Client: How does a nanobody grip a site where greasy aromatic rings sit among lysines and an arginine? My target is a DUF7768 domain-containing protein, possibly just one domain of it.

Target sequence: MSRMKKLIYTAMSKKNFFQKWRIVKFVLENGQVPLNPFMLFDYFLVDSIDHDLVRNSNNAIIERCDELWTFGEIADGVKKEIEIAKKLNKPIKYFDISKLPEEIKEIQENKIIFEGD

Starting nanobody: QVQLQESGGGLVQAGGSLRLSCVASGRTISIDTMVWFRQAPGKERKFVAAIEGGRTSYAESVKGRFTISRDNAKNTVHLQMNSLKPEDTAVYYCHSVDRFTLREYWGKGTQVTVSS

The two are predicted to dock like this:
């Protein structure tokens, strides 16, 4: 008997666009369903439409996901996504990707690193 | 069969420049994510620069000094390395990801040695 898999919003800095495939693979290998904003909204398409439309769409996606998992250093956009997930009482996990391509490792919230720090 | 072949490495004095090239055969790389990684002896492989379409990203340690570019007509990716430092000494690897199959391809690497 299988349980319904969880839908995971994969929050990541746009700087890490080249890692999106490894991030999606990681979520799949952990038995869950990834929703990656940079795969759903091709990064280059974002420059051709109003940025608020993409932002609002990503926020709506977070509302429908079961959990939010962050990957890499926390950019300003990801901070906002974390706040949405917290307001909605959604579980949040934090992952260090500094050792890609070799590994992705879960870290505690008190060890997260913000972009620019 | 898919092959990535790096060239342009060598020995250079600090402050100098090198231009690395990565020629792909066996597939067209124009829509791939193309990445340069480097690995110093005894260290883990580290990201240097990436290009996908017209978008680029750089490791903080190389911003302003390195430029990644792609020549789709020649199926080639370049890494222009300026203001080289001894810390840039490493084997530089070209890496390709097929966006449809998620297959990864790696070159054999090219040595860059920066002397002080």
């Amino acid at each position: 008997m299988s349980r319904m898999k969880k839908l995971i919003y994969t929050a990541m800095s746009k700087k890490n666009f080249f890692q999106k495939w490894r991030i999606v693979k990681f979520v799949l290998e952990n038995g869950q369903v990834p929703l990656n904003p940079f795969m759903l909204f091709d990064y280059f398409l974002v420059d051709s439409i109003d940025h608020d439309l993409v932002r609002n769409s990503n926020n709506a996606i977070i509302e429908r996901c079961d959990e939010l998992w962050t990957f890499g250093e926390i950019a300003d956009g990801v901070k906002k996504e974390i706040e949405i997930a917290k307001k909605l009482n959604k579980p949040i996990k934090y992952f260090d990707i500094s050792k890609l391509p070799e590994e992705i490792k879960e870290i505690q919230e008190n060890k997260i690193i913000f972009e620019g720090d | 069969q898919v092959q990535l072949q790096e060239s342009g490495g060598g020995l250079v004095q600090a402050g100098g420049s090198l231009r690395l090239s990565c020629v792909a055969s066996g597939r067209t790389i124009s829509i791939d994510t193309m990445v340069w990684f480097r690995q110093a002896p005894g260290k883990e492989r580290k990201f240097v620069a990436a290009i996908e379409g017209g978008r680029t990203s750089y490791a903080e340690s190389v911003k302003g000094r390195f430029t990644i570019s792609r020549d789709n007509a020649k199926n080639t990716v370049h890494l222009q390395m300026n203001s080289l430092k001894p810390e840039d000494t490493a084997v530089y690897y070209c890496h390709s990801v097929d966006r449809f199959t998620l297959r990864e391809y790696w070159g054999k690497g090219t040595q860059v040695t920066v002397s002080s």

Consultant: It has to cover the rings while accommodating the charges. All structures and outcomes here are model predictions, untested by experiment. Numbering is sequential along each chain, rather than by an antibody scheme.

Client: What does Ser57→Met in the binder's CDR2 do?

Consultant: It is computed to be neutral, so the starting design remains the baseline. Serine hydrogen-bonds to the backbone of target Lys15 and touches Phe17, while methionine rests against both. The added nonpolar contact may offset the lost bond.

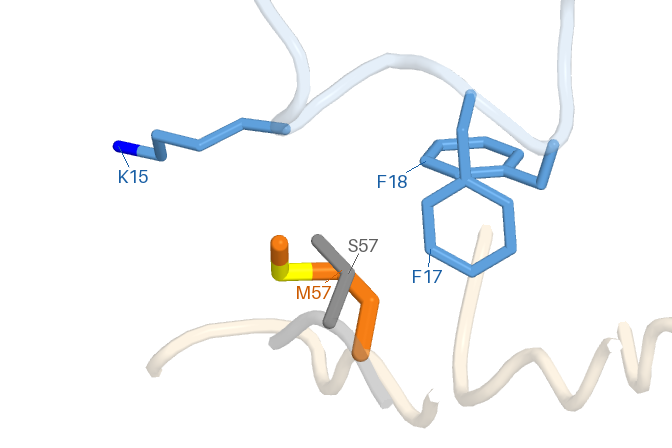
Ser57→Met near target Lys15, Phe17 and Phe18, with the old side chain gray, the new orange and target residues blue. Each close-up shows one of several predicted models, with close polar atoms joined by dashes; only those that persist from model to model count as bonds in the text.

Client: And Gly53→Leu, in the same loop?

Consultant: Again the computed effect is neutral, and glycine stays. Neither residue makes lasting contact with the target.

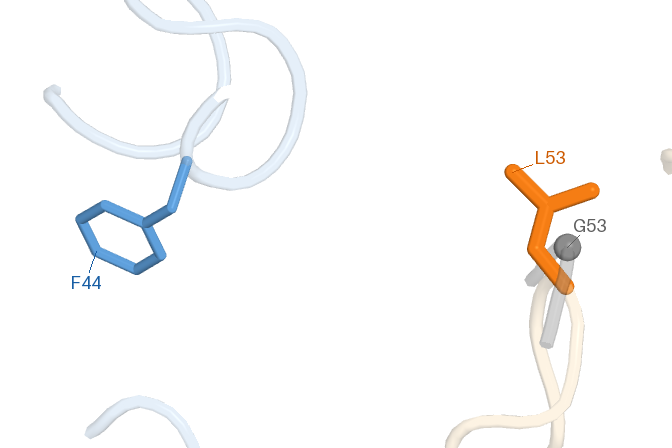
Gly53→Leu with target Phe44.

Client: What about Thr33→Asn in CDR1, Arg55→Gly in CDR2 and Val97→Ala in CDR3?

Consultant: That step is computed to be strongly unfavorable, with no reliable placement of the nanobody. In the baseline, Thr33 meets target Phe18, Val97 meets Trp21, and Arg55 lies against Phe17 and Tyr43 while pairing with Asp47. Stripping nonpolar surface from these contacts together may be too costly.

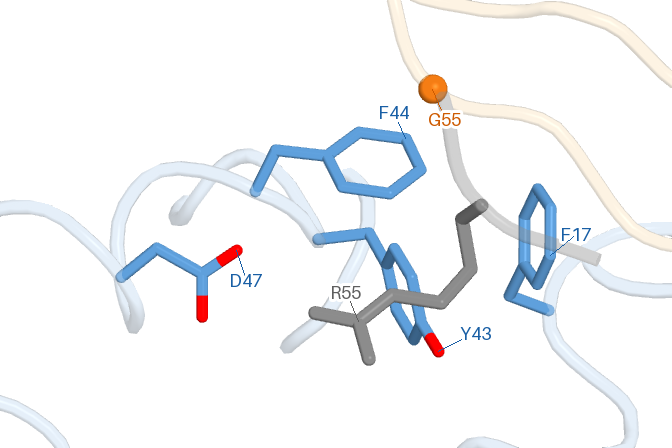
Arg55→Gly with target Phe17, Tyr43, Phe44 and Asp47.

Client: Thr33→Trp with Ser57→Ile?

Consultant: The pair is also computed to be strongly unfavorable, and the binding mode becomes uncertain. Tryptophan might crowd target Phe18, while isoleucine lacks the hydroxyl that bonds to Lys15.

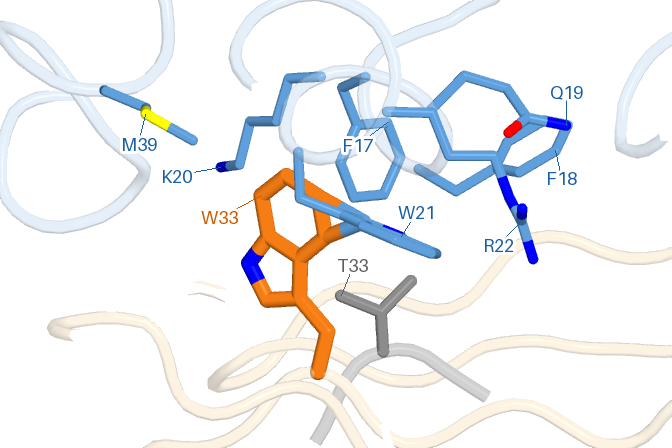
Thr33→Trp with target Phe17, Phe18 and Trp21.

Client: How do Val35→Pro, Ile51→Val and Val97→Tyr fare?

Consultant: Together they are computed to be very unfavorable, leaving no trustworthy complex. Proline could distort the strand holding Val35 against target Phe18. Ile51 only grazes Phe17, and tyrosine's own effect beside Trp21 cannot be separated out.

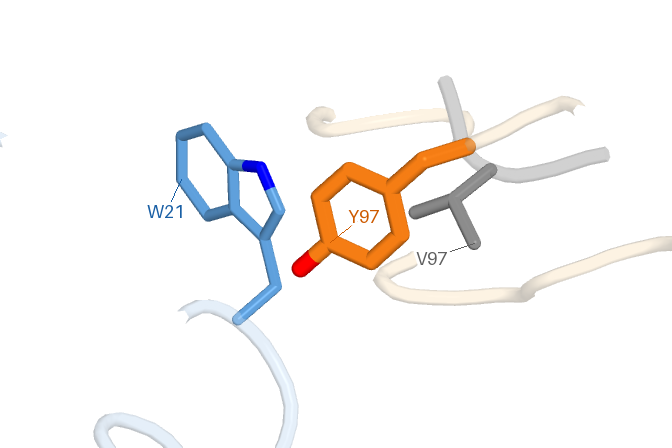
Val97→Tyr with target Trp21.

Client: Suppose we combine Glu52→Asp, Ser57→Val and Leu102→Val.

Consultant: This is computed to be unfavorable, with the docking in doubt. Shorter side chains may weaken Glu52's salt bridge to target Lys20 and the contact of CDR3's Leu102 with Trp21. Ser57's hydroxyl goes too.

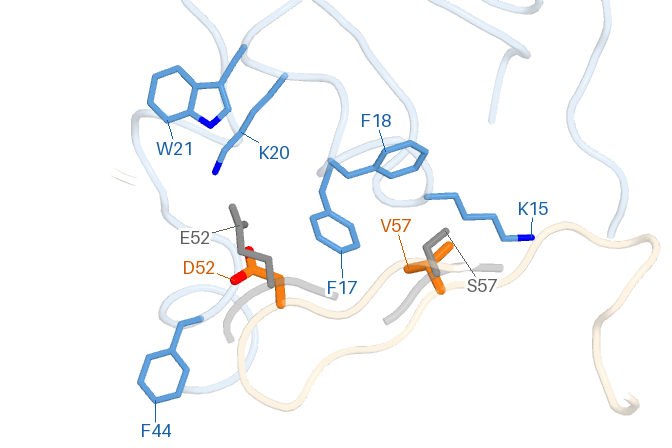
Glu52→Asp and Ser57→Val with target Lys15, Phe17, Phe18 and Lys20.

Client: And Val97→Trp alone?

Consultant: It is computed to be favorable and enters the baseline. Valine touches target Trp21, whereas the broad indole reaches Arg22 as well. That extra coverage apparently outweighs losing binder Glu44's contact with target Lys99 and Arg55's salt bridge to Asp47.

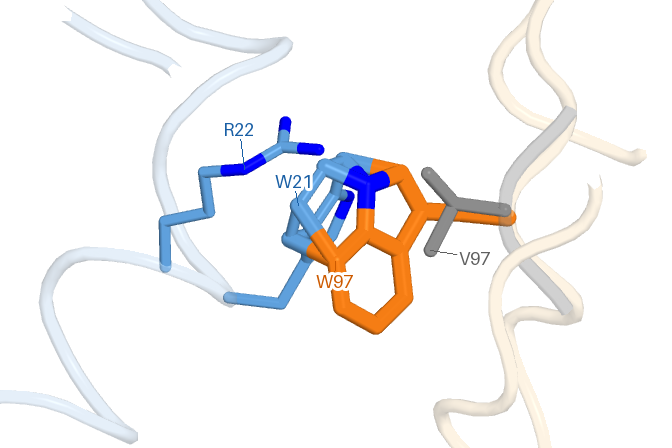
Val97→Trp with target Trp21 and Arg22.

Client: What happens with Thr33→Lys and Arg55→Glu?

Consultant: They are computed to be strongly unfavorable, and no dependable arrangement emerges. Removing Arg55 should relieve repulsion from target Lys20, but its contacts with Phe17 and Tyr43 are at risk, and lysine brings a charge beside nonpolar Phe18.

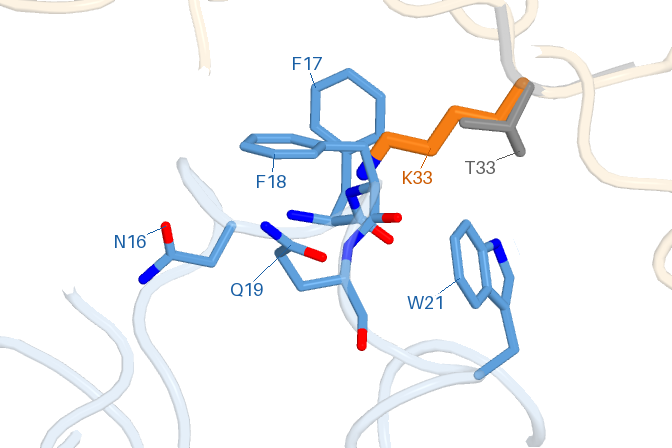
Thr33→Lys laid onto the earlier design's pose, with target Phe17, Phe18 and Trp21.

Client: What about Ser57→Phe?

Consultant: On this baseline it is computed to be unfavorable. The ring keeps serine's current contacts with target Phe17 and Phe18 but gives up the bond to Lys15. The nanobody shifts, and although Arg55 regains Asp47, Thr33 and Val35 leave Phe18 and Ala50 leaves Phe17. Those losses may explain the result.

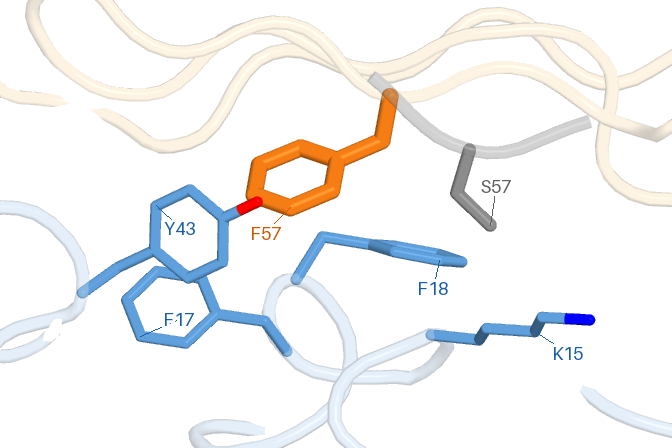
Ser57→Phe with target Lys15, Phe17, Phe18 and Tyr43.

Client: Thr33→Asp with Arg55→Lys?

Consultant: The step is computed to be very unfavorable, without a convincing complex. Lysine preserves the charge near target Lys20, but burying aspartate against Phe18 would probably be costly. Position 33 never changes alone, so its blame stays unproven.

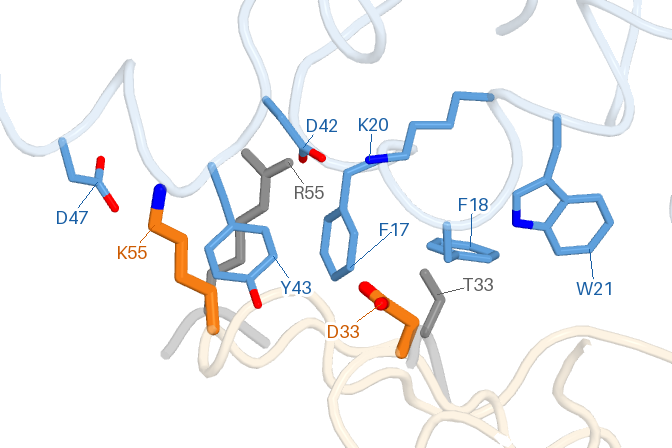
Arg55→Lys and Thr33→Asp laid onto the earlier design's pose, with target Phe17, Phe18, Lys20 and Tyr43.

Client: And Ile51→Tyr with Thr56→Asn, both in CDR2?

Consultant: These are computed to be strongly unfavorable, with the placement unresolved. Both original residues merely brush target Phe17, so contacts do not explain the drop.

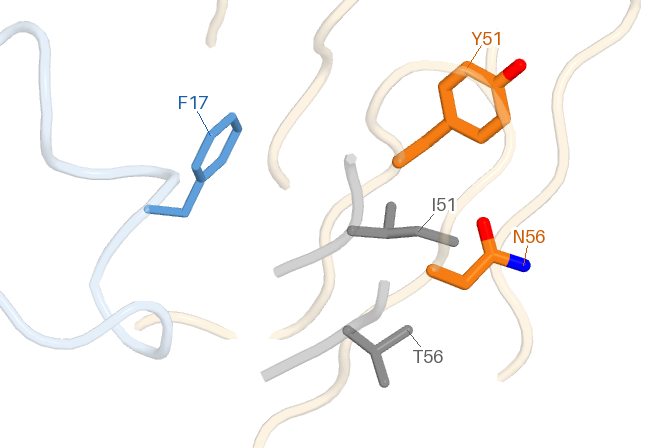
Ile51→Tyr and Thr56→Asn with target Phe17.

Client: What of Ala50→Pro, Gly53→Asp and Glu104→Asn?

Consultant: The combination is computed to be unfavorable. Proline keeps alanine's contacts with target Phe17 and Phe18, and Asp53 gains a hydrogen bond to Tyr43. However, Glu104's salt bridge from CDR3 to target Arg22 becomes a hydrogen bond, Trp97 loses Arg22, and binder Arg99 loses Asp42. These losses may outweigh the gains, including Glu44's pairing with target Lys99.

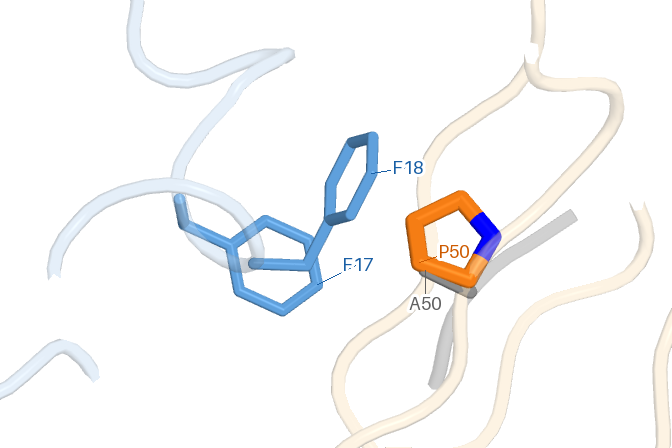
Ala50→Pro with target Phe17 and Phe18.

Client: How about Arg55→His, Ser57→Phe and Leu102→Trp?

Consultant: This set is computed to be favorable, and all three join the baseline. Histidine keeps target Tyr43 and lets go of Phe17, removing arginine's charge near Lys20. Phe57 trades serine's hydrogen bond for packing across Lys15, Phe17 and Phe18. Trp102 extends leucine's Trp21 contact to Val24 and Met39, though Trp97 loses Arg22. Since Phe57 alone is unfavorable, its partners probably either accommodate it or compensate for it.

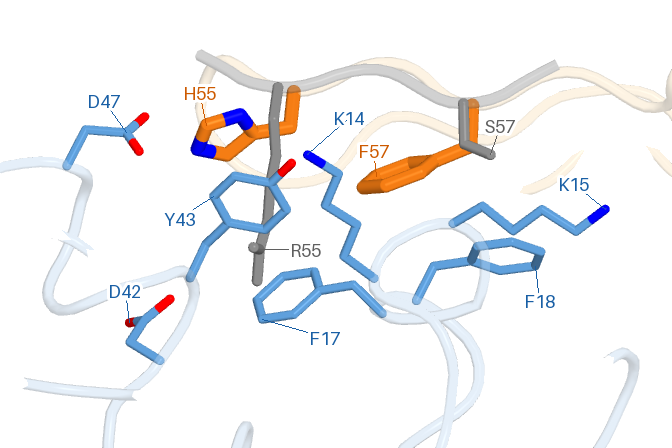
Ser57→Phe and Arg55→His with target Lys15, Phe17, Phe18 and Tyr43.

Client: Then Ala50→Met with Phe57→Leu?

Consultant: That is computed to be strongly unfavorable, and the complex loses definition. Methionine may not fit where alanine meets target Phe18, and leucine offers Lys15, Phe17 and Phe18 less surface than the ring.

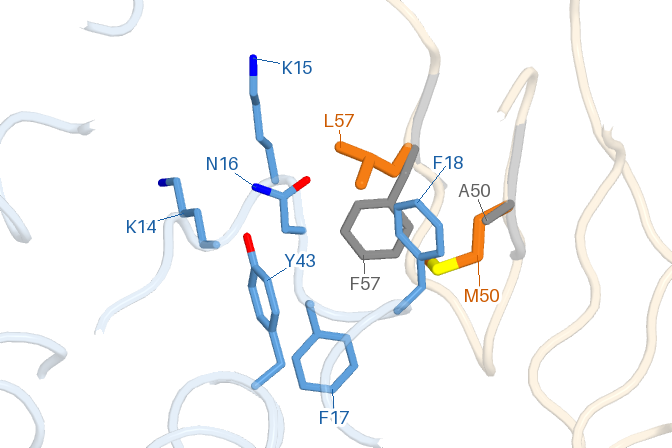
Phe57→Leu and Ala50→Met laid onto the earlier design's pose, with target Lys15, Phe17 and Phe18.

Client: What do Ile31→Thr in CDR1 and Ile51→Leu do?

Consultant: They are computed to be favorable, and both are carried forward. Neither position steadily touches the target before or after, so the interface offers no explanation.

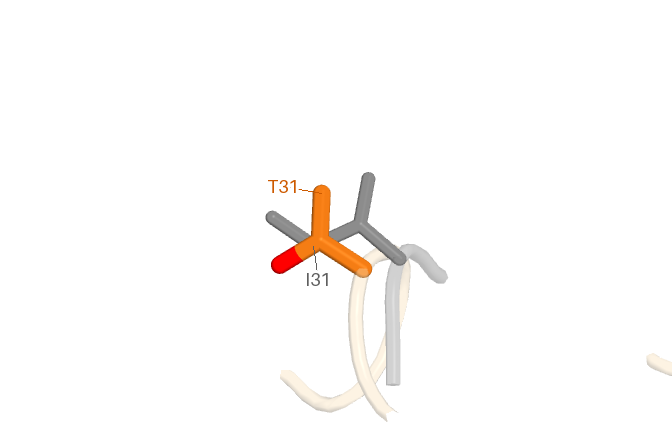
Ile31→Thr, with no target residue close enough to draw.

Client: And His55→Asn?

Consultant: The substitution is computed to be neutral, so histidine stays. Both side chains lie against target Tyr43, suggesting that this contact needs no ring.

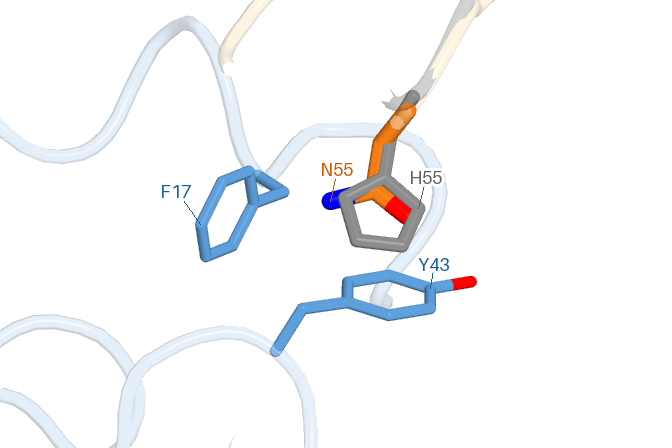
His55→Asn with target Phe17 and Tyr43.

Client: Glu52→Leu with Trp97→Val?

Consultant: Their joint effect is computed to be strongly unfavorable. Leucine still touches target Phe17 but cannot form the salt bridge to Lys20. Valine still touches Trp21 but undoes an earlier gain. Both may contribute.

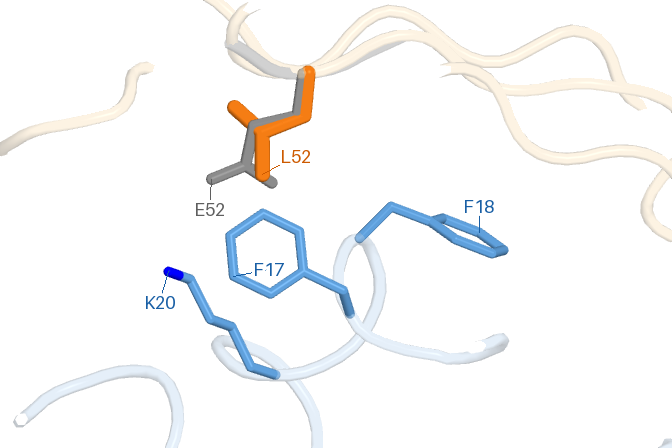
Glu52→Leu with target Phe17, Phe18 and Lys20.

Client: Which design comes out best overall?

Consultant: The one carrying Ile31→Thr, Ile51→Leu, Arg55→His, Ser57→Phe, Val97→Trp and Leu102→Trp. It is computed to be far more favorable than the start, with a confidently modelled interface.

Final sequence: QVQLQESGGGLVQAGGSLRLSCVASGRTISTDTMVWFRQAPGKERKFVAALEGGHTFYAESVKGRFTISRDNAKNTVHLQMNSLKPEDTAVYYCHSWDRFTWREYWGKGTQVTVSS

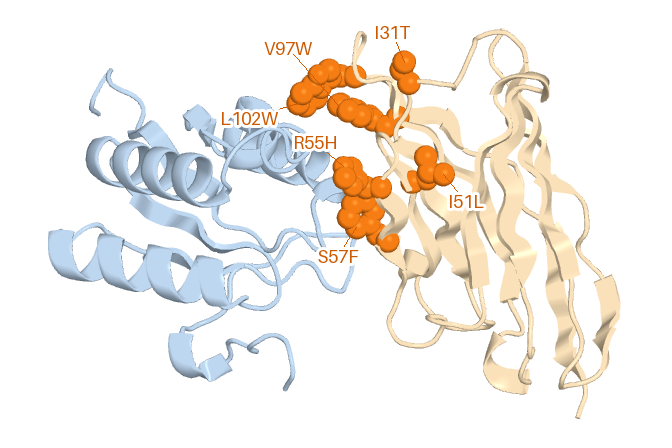
The final complex, with the target pale blue, the binder pale orange and side chains that differ from the start as orange spheres.

Client: So what does this target want from a binder?

Consultant: The predictions favor broad aromatic cover around target Trp21, from binder Trp97 and Trp102, though only Trp97 shows its benefit alone. Target Phe18 sits among compact Thr33, Val35 and Ala50, together with Phe47. Phe57 spans target Lys15, Phe17 and Phe18, but is favored only alongside His55 and Trp102. Histidine or asparagine at 55 suits target Tyr43.

The favored design also places Glu52 and Glu104 opposite target Lys20 and Arg22. Its framework adds Phe37 and Trp106 against target Pro101, with Glu44 and Arg45 pairing with target Lys99 and Glu102.

On the evidence of combined substitutions, the predictions discourage bulk or charge at 33, proline at 35 or 50, methionine at 50, and shortening or neutralizing the glutamates at 52 and 104.